# A minibinder against a CobQ/CobB/MinD/ParA nucleotide binding domain

The binder covers a largely helical surface of a bacterial CobQ/CobB/MinD/ParA nucleotide binding domain protein, where small hydrophobic side chains lie between arginines. It has 90 residues and meets this surface with its first two helices.

Target sequence: MILVVGHTKGGVGKSLLAVNLAIARARCGHRKVLLVDGDHQATAVKFTELRAQVTGKSDYTAISLVGSALRTQVRQLAPNYNDVVIDVGGQDTTSLRAALTVAHKLLVPVPPRTWEIWATEQLVPLVEEAQEINESLRAFTVINAADPQGQDNEQAACLLREFEPTLTYLDVPLVRRKTWSDAITQGQAVHECKPRNSKAVAELVALVRAIYRKAGN

Starting binder: DELDELRGYAAFIIDIALHAVGDPPDVLDMSFEEKFRVAKREVFALLRKVAPDVEFTPEFRAELKERIKEAVKEFHRAVMEEKRRRERRQ

In silico complex, binder last:
């Protein structure tokens, strides 16, 4: 499956989720995984380099692809992999638009602040445009860095549901936890990090189940 | 069905559980049986947390225990190779 993790705004939530999902899929048994870094900051590639230094091995192949050529190059490479995870975002939407023409799914991580949710609305026309070429594309939103006490999460969920059906809300919020950033800075997925945070790990498993669930098959 | 879906994630859930078994130096002195006991406990604890409403059949439990055992055999072999490597460097 080709999954895009994307937003028009760059951020820790996008690349953080992309690398955790790539590792999780690589760990689902005999799966070959391609991680595409479509971000000018190269966060996913930098993480991959750090991971190789820390563990001596990478569980996935990582490459950088940007711009309109991303569509053609992903189409050529994807047959060699069981999963492709594309980490793409930023103010220049060229790479995002290209990625959406070949993706099976888009995952949009959104912090539970009202202005972040309003900014997500600009993805609606981008997804609708991509669906004209890629009719099977499905797009999802997920709350990232949710409040541990849940106070803002219900309001954020209500606002995100207003973008349905174009952006389907996934009710599997990822709570704001230090363990997410600690794992990344050590070249690790959250389930590999010590000390282990069982709540964060359960959140990752719930997200993997939700986004990789077979729809209509 | 939900059990078939969970079978698709079993390798990932087992990988999570293997990371909970331990790291050097503690893991170097654990027996295979101790590693297997911890891994099995962690797999089922995680499944209860992420799939609390799913009833696990005896067949599913037995299949999963065998997959855990196979993964722990490989993990144990790798840990024992690392232990020997550290002893040779000393």
């Amino acid at each position: 499956m080709i999954l895009v993790v994307g937003h028009t705004k760059g951020g820790v939530g996008k690349s953080l989720l992309a690398v955790n999902l790539a590792i999780a899929r690589a760990r689902c048994g005999h799966r070959k995984v391609l991680l595409v870094d479509g971000d000018h900051q190269a966060t996913a590639v930098k993480f991959t380099e750090l991971r190789a230094q820390v563990t001596g091995k990478s569980d996935y192949t990582a490459i950088s692809l940007v711009g309109s050529a991303l569509r053609t190059q992903v189409r050529q490479l994807a047959p060699n992999y069981n999963d492709v995870v594309i980490d793409v975002g930023g103010q220049d939407t060229t790479s995002l638009r290209a990625a959406l023409t070949v993706a099976h799914k888009l995952l949009v991580p959104v912090p539970p602040r009202t202005w972040e949710i309003w900014a997500t609305e600009q993805l609606v026309p981008l997804v609708e445009e991509a669906q004209e070429i890629n009719e099977s594309l499905r797009a999802f939103t997920v709350i990232n860095a949710a409040d541990p006490q849940g106070q803002d999460n219900e309001q954020a969920a209500c606002l995100l549901r207003e973008f349905e059906p174009t952006l389907t809300y996934l009710d599997v919020p990822l709570v704001r936890r230090k363990t997410w950033s600690d794992a990344i800075t050590q070249g690790q997925a959250v389930h590999e990090c010590k000390p282990r945070n069982s709540k964060a790990v359960a959140e990752l498993v719930a997200l993997v189940r939700a986004i990789y669930r077979k729809a209509g098959n | 069905d939900e059990l078939d879906e969970l079978r698709g994630y079993a390798a990932f859930i087992i990988d999570i559980a293997l990371h909970a078994v331990g790291d050097p130096p503690d893991v170097l002195d654990m027996s295979f049986e101790e590693k297997f006991r911890v891994a099995k406990r962690e797999v089922f604890a995680l499944l209860r947390k992420v799939a609390p409403d799913v009833e696990f059949t005896p067949e599913f439990r037995a299949e999963l225990k065998e997959r855990i055992k196979e993964a722990v055999k490989e993990f144990h072999r790798a840990v024992m190779e690392e232990k020997r490597r550290r002893e040779r460097r000393q």

All structures and binding effects here come from computation, not experiment. Each candidate is built on and compared with the parent sequence, the best design up to that point. Mutations are always in the binder.

## Phe12 to Asn, His19 to Arg, Asp23 to Leu

In helix 1, Phe12 nestles among target Ala24, Arg27, Cys28, His191 and Leu204, His19 rests on target Glu192, and Asp23 grazes target Lys194. These mutations may render the binder less potent than the parent sequence. No reliable pose emerges. Losing the aromatic ring is a plausible cause, though it is not tested alone.

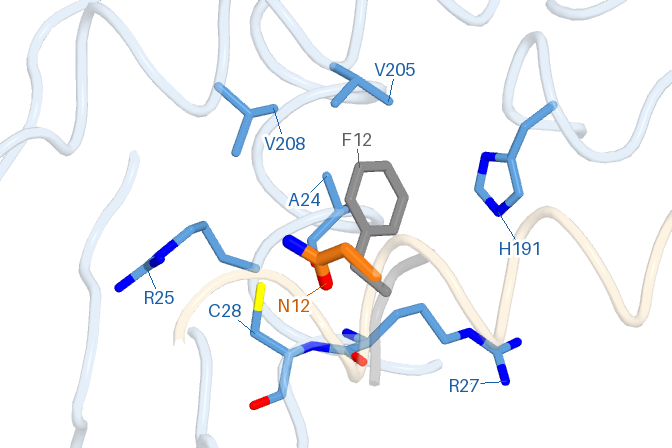
Phe12 to Asn on the parent's pose near target Ala24, Arg27 and Cys28, with the old side chain gray, the new orange and target residues blue. The close-ups each come from a single predicted structure, whose polar contacts are dashed; the discussion ignores those that don't recur across predictions.

## Glu5 to Leu, Phe12 to Tyr, Glu42 to Ile

Flanking Phe12's site, Glu5 forms a salt bridge with target Arg209, and Glu42, in helix 2, with target Arg196. This variant is a weaker predicted binder than the parent, with no dependable placement. The missing acids or the added hydroxyl could be responsible.

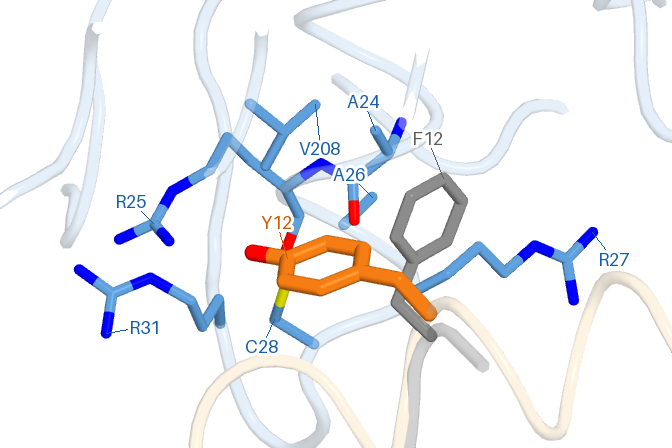
Phe12 to Tyr on the parent's pose, near target Ala24, Arg27 and Cys28.

## Glu2 to Asp, Phe12 to Arg, Val50 to Ile

Glu2 brushes target Arg209, Phe12 occupies its pocket, and Val50 lies against target Ala202 and Val205. Should the binder carry these mutations, its affinity is expected to fall. Its pose is uncertain; an arginine beside target Arg27 is one suspect.

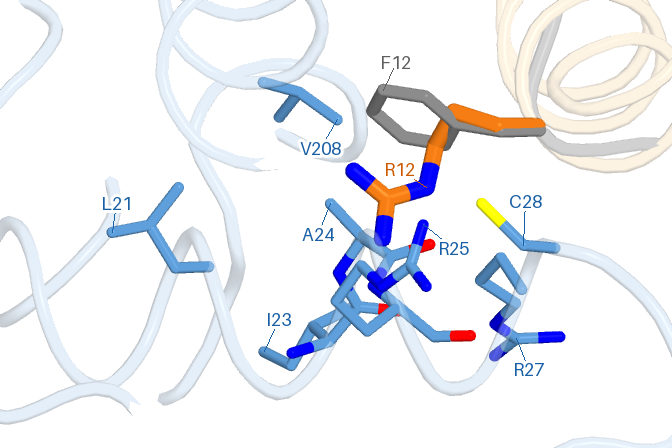
Phe12 to Arg on the parent's pose, near target Ala24, Arg27 and Cys28.

## Phe12 to Asn, His19 to Gln, Asp23 to Gly

These helix 1 residues face the target's Cys28 pocket, Glu192 and Lys194, respectively. My read of the prediction: probably a loss in affinity. Again no convincing complex forms. Every candidate so far replaces Phe12, which implicates it without proving the case.

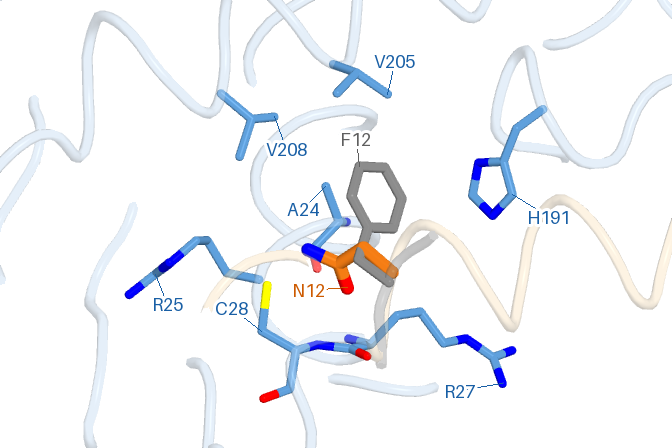
Phe12 to Asn on the parent's pose, near target Arg27, Cys28 and His191.

## Leu46 to Ile

Leu46, in helix 2, covers target Ala202 and Val205. Looking at this mutation, the computed binding verdict is unfavorable, and the pose is unresolved. Isoleucine is equally hydrophobic, but branching near the backbone may fit this spot less well.

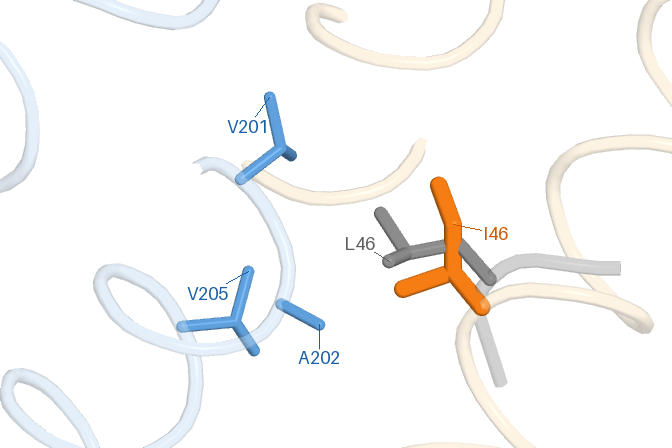
Leu46 to Ile beside target Val201, Ala202 and Val205.

## Tyr9 to Ser

Tyr9, in helix 1, leans on target Val208 and Arg209. Serine may leave the binder about as potent as the parent. It only skims Arg209, while Phe12 trades its contact with target Arg27 for Val208. The tyrosine ring apparently contributes little overall, and the parent stays.

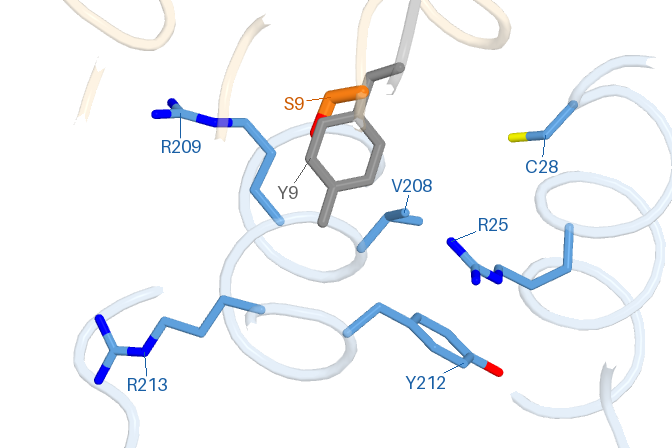
Tyr9 to Ser near target Val208 and Arg209.

## Glu5 to Ser, Ala20 to Ile, Leu46 to Met

Glu5 pairs with target Arg209, Ala20 touches target Arg196, and Leu46 meets target Ala202 and Val205. Set against the parent, this variant is predicted to bind more weakly. Without a trustworthy pose, I cannot separate the lost charge from altered packing.

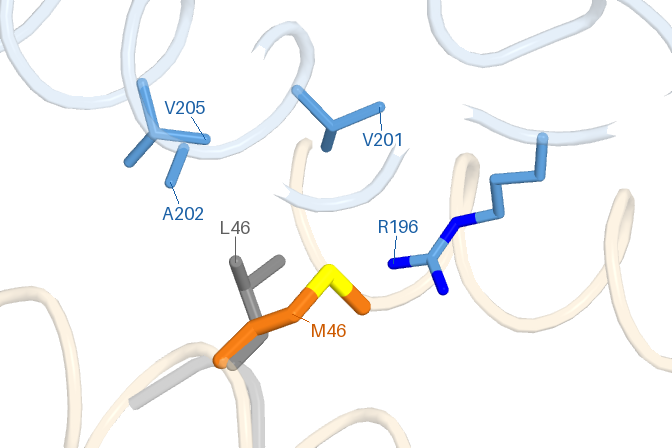
Leu46 to Met on the parent's pose, near target Ala202 and Val205.

## Tyr9 to Leu

Here again is the tyrosine lying against target Val208 and Arg209. Should the binder carry leucine, its modelled affinity rises sharply. Leu9 keeps both contacts, and binder Ile13 now reaches target Val205. A compact hydrophobic side chain probably lets the helix seat better while covering surface that serine leaves bare. This becomes the parent sequence.

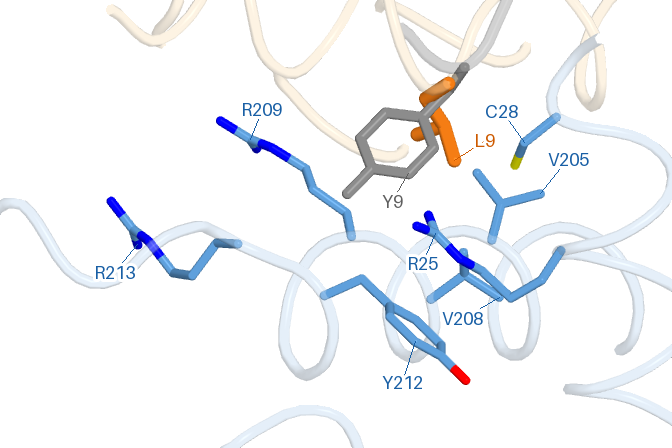
Tyr9 to Leu among target Val205, Val208 and Arg209.

## Glu2 to Ser, Glu5 to Pro, Leu46 to Met

In the new parent, Glu2 bridges to target Arg209, Glu5 to target Arg209 and Arg213, and Leu46 contacts target Ala202 and Val205. My read of the model: probably a large loss in affinity. The pose changes, leaving Ser2 and Met46 without steady partners and Pro5 grazing target Leu50 and Gln53. Lost salt bridges and a proline in the helix could both contribute.

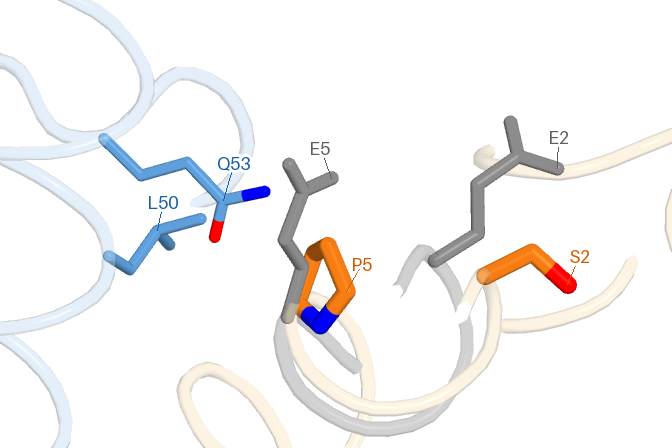
Glu5 to Pro and Glu2 to Ser near target Leu50 and Gln53, with the parent laid onto the new pose.

## Ile13 to Gln

Ile13 sits against target Val205. For glutamine, the predicted verdict is strongly unfavorable. The binder adopts another pose, with Gln13 just reaching target Ser181 and Thr185. An amide is presumably a poor partner for the valine's methyl groups.

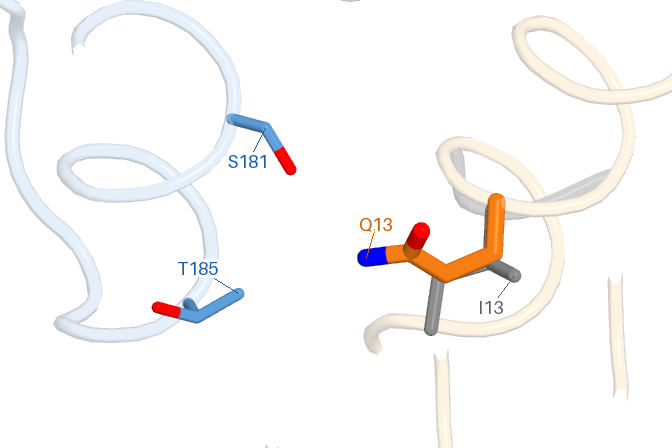
Ile13 to Gln near target Ser181 and Thr185, with the parent laid onto the new pose.

## Leu9 to Gln

Leu9 contacts target Val208 and Arg209. Glutamine may render the binder far less potent. It retains Arg209 but loses Val208, and Ile13 comes off target Val205. Since glutamine is roughly leucine's size, polarity is the likely problem.

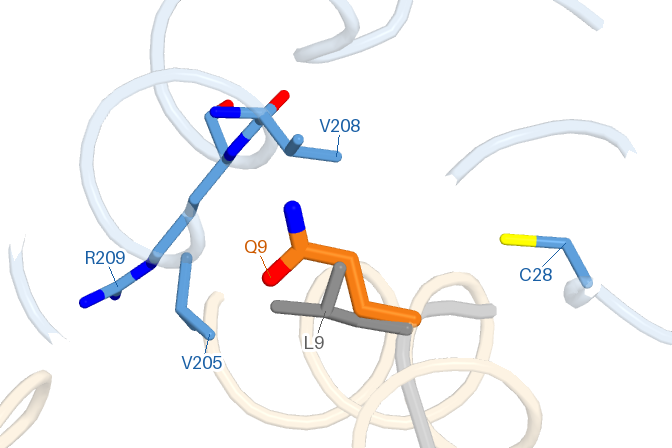
Leu9 to Gln near target Val205, Val208 and Arg209.

## Gly8 to Trp, Ala11 to Asp, Leu46 to Trp

Gly8 skims target Cys28, Ala11 rests on it, and Leu46 covers target Ala202 and Val205. This variant is a roughly equivalent binder in the prediction. Trp8 reaches target Val208, Arg209 and Tyr212, Asp11 hydrogen-bonds to the backbone of target Gly29, and Trp46 meets target Val201 and Ala202. However, binder Leu6, Leu9 and Ile13 lose their respective contacts with Arg209, Val208 and Val205. Gains and losses seem to cancel, and the parent stays.

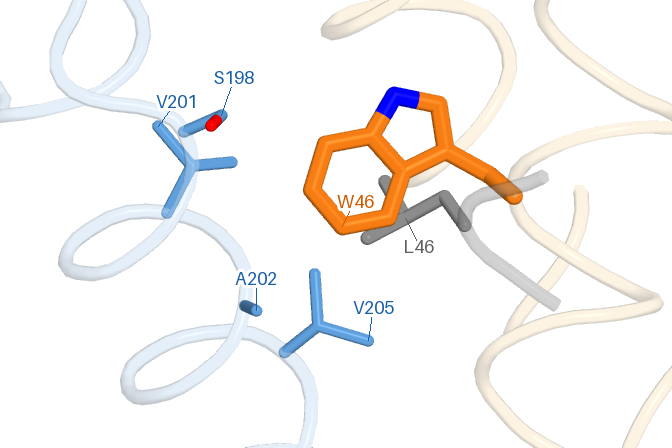
Leu46 to Trp near target Val201, Ala202 and Val205.

## Ala11 to Gly

The methyl group of Ala11 presses on target Cys28. With glycine here, affinity is expected to rise. Gly11 only brushes target Arg27 and Cys28, while His19 gains a backbone hydrogen bond with target Lys194, and Asp15 nears the like charge of target Glu192. Removing the methyl may let the helix settle differently, though the contacts do not fully explain the gain. Gly11 joins Leu9 in the parent sequence.

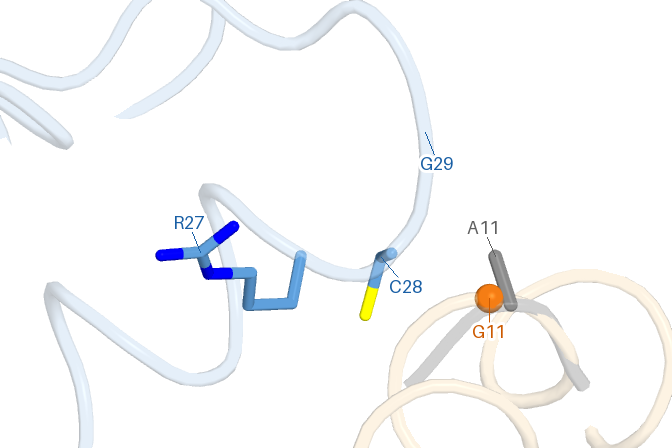
Ala11 to Gly beside target Arg27, Cys28 and Gly29.

## Glu2 to Asp, Leu9 to Gln, Gly11 to Ala

Glu2 pairs with target Arg209, Leu9 lies on target Val208 and Arg209, and Gly11 grazes target Arg27 and Cys28. My read of the computation: probably a steep loss in affinity. Asp2 keeps the salt bridge and Ala11 regains its packing on Cys28, but Gln9 misses Val208 and Ile13 leaves target Val205. This echoes Leu9 to Gln alone, making it the likeliest cause.

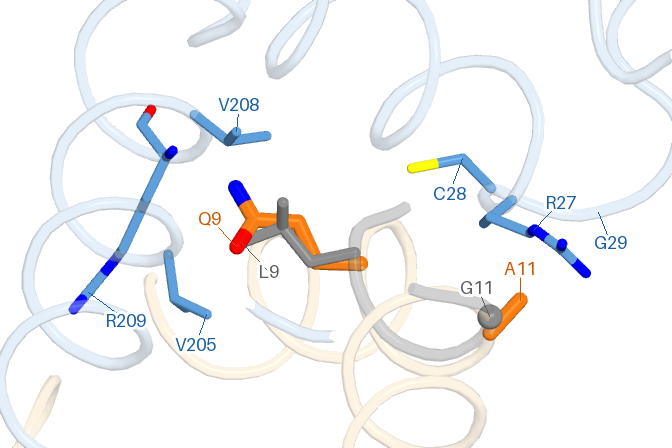
Leu9 to Gln and Gly11 to Ala near target Cys28, Val208 and Arg209.

## His19 to Lys

His19 touches target His191 and Glu192 and has a backbone hydrogen bond with target Lys194. For lysine, the modelled verdict is unfavorable. Lys19 keeps only the Glu192 contact and approaches target Lys57, where repulsion may add to the cost.

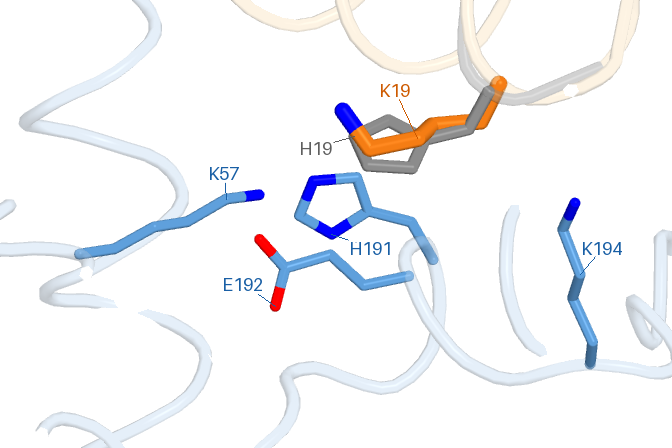
His19 to Lys among target Lys57, His191, Glu192 and Lys194.

## Asp15 to Glu

Asp15 forms a salt bridge with target Arg27 and a hydrogen bond with target His191, close to target Glu192. Glutamate may make the binder less potent. The salt bridge survives, but the hydrogen bond goes, as does Leu6's contact with target Arg209. The extra methylene probably prevents the carboxylate from serving both partners.

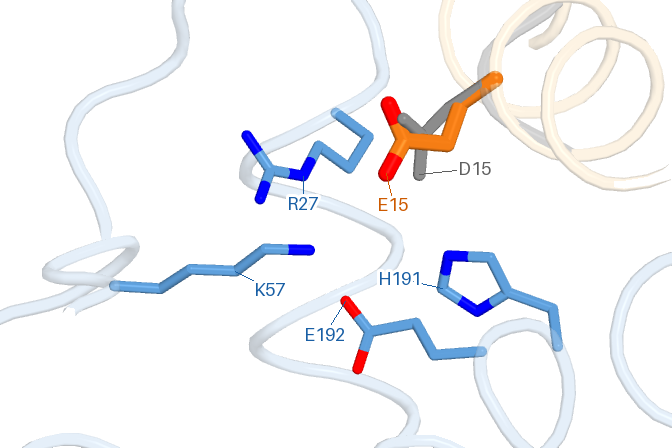
Asp15 to Glu near target Arg27, His191 and Glu192.

## Pro24 to Tyr, Glu33 to Arg, Glu74 to Lys

Pro24 lies in a loop, Glu33 in helix 2 and Glu74 in helix 3, none in steady contact with the target. This variant is a stronger predicted binder than the parent. The new residues also stay clear, yet Leu9 gains target Val205, and Asp23 meets target Lys194 and bridges to target Arg196, while His19 loses its bond to Lys194. The effect looks indirect and cannot be assigned to any one mutation. All three are kept.

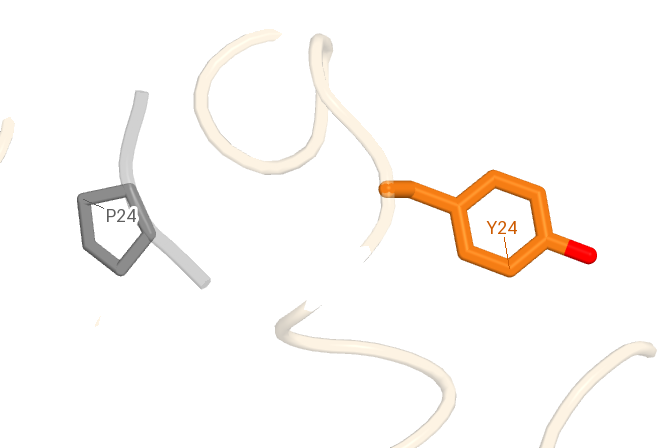
Pro24 to Tyr, with the parent laid onto the new pose and no target residue near enough to draw.

## What this target wants from a binder

That last candidate is the best overall, carrying Leu9, Gly11, Tyr24, Arg33 and Lys74. It is predicted to bind far better than the starting design, with a confidently modelled interface.

Final binder: DELDELRGLAGFIIDIALHAVGDYPDVLDMSFREKFRVAKREVFALLRKVAPDVEFTPEFRAELKERIKEAVKKFHRAVMEEKRRRERRQ

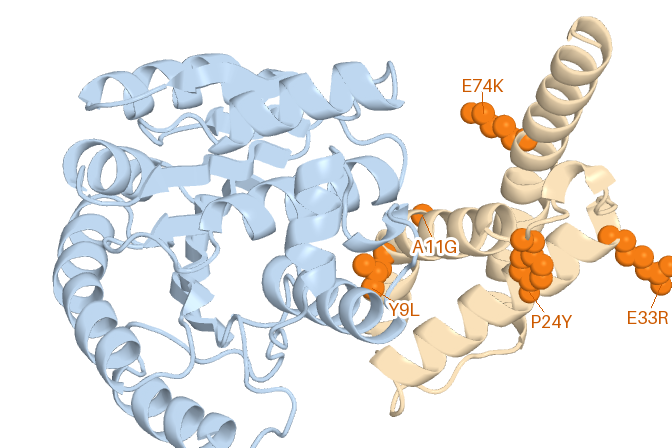
The final complex, with the target pale blue, the binder pale orange and side chains that differ from the start as orange spheres.

The predictions favor a hydrophobic stripe along binder helix 1: Leu9 and Ile13 over the target's Val205 and Val208 patch, Phe12 between that patch and target Cys28, and Ile16 against target His191 and Val201. Leucine at position 9 gives the largest gain, and glycine is preferred to alanine at 11. Phe12 looks worth keeping, although it is only ever replaced alongside other mutations. From helix 2, Leu46 and Val50 cover target Ala202 and Val205.

Around this core, the models favor acids facing the target's arginines: Glu2 at Arg209, Glu5 at Arg213, Asp23 at Arg196, and the short Asp15 serving both Arg27 and His191. They disfavor glutamine at binder position 9 or 13, glutamate at 15, lysine in place of His19 and isoleucine at 46. Added bulk brings no predicted benefit in the candidate where existing hydrophobic contacts are lost in exchange.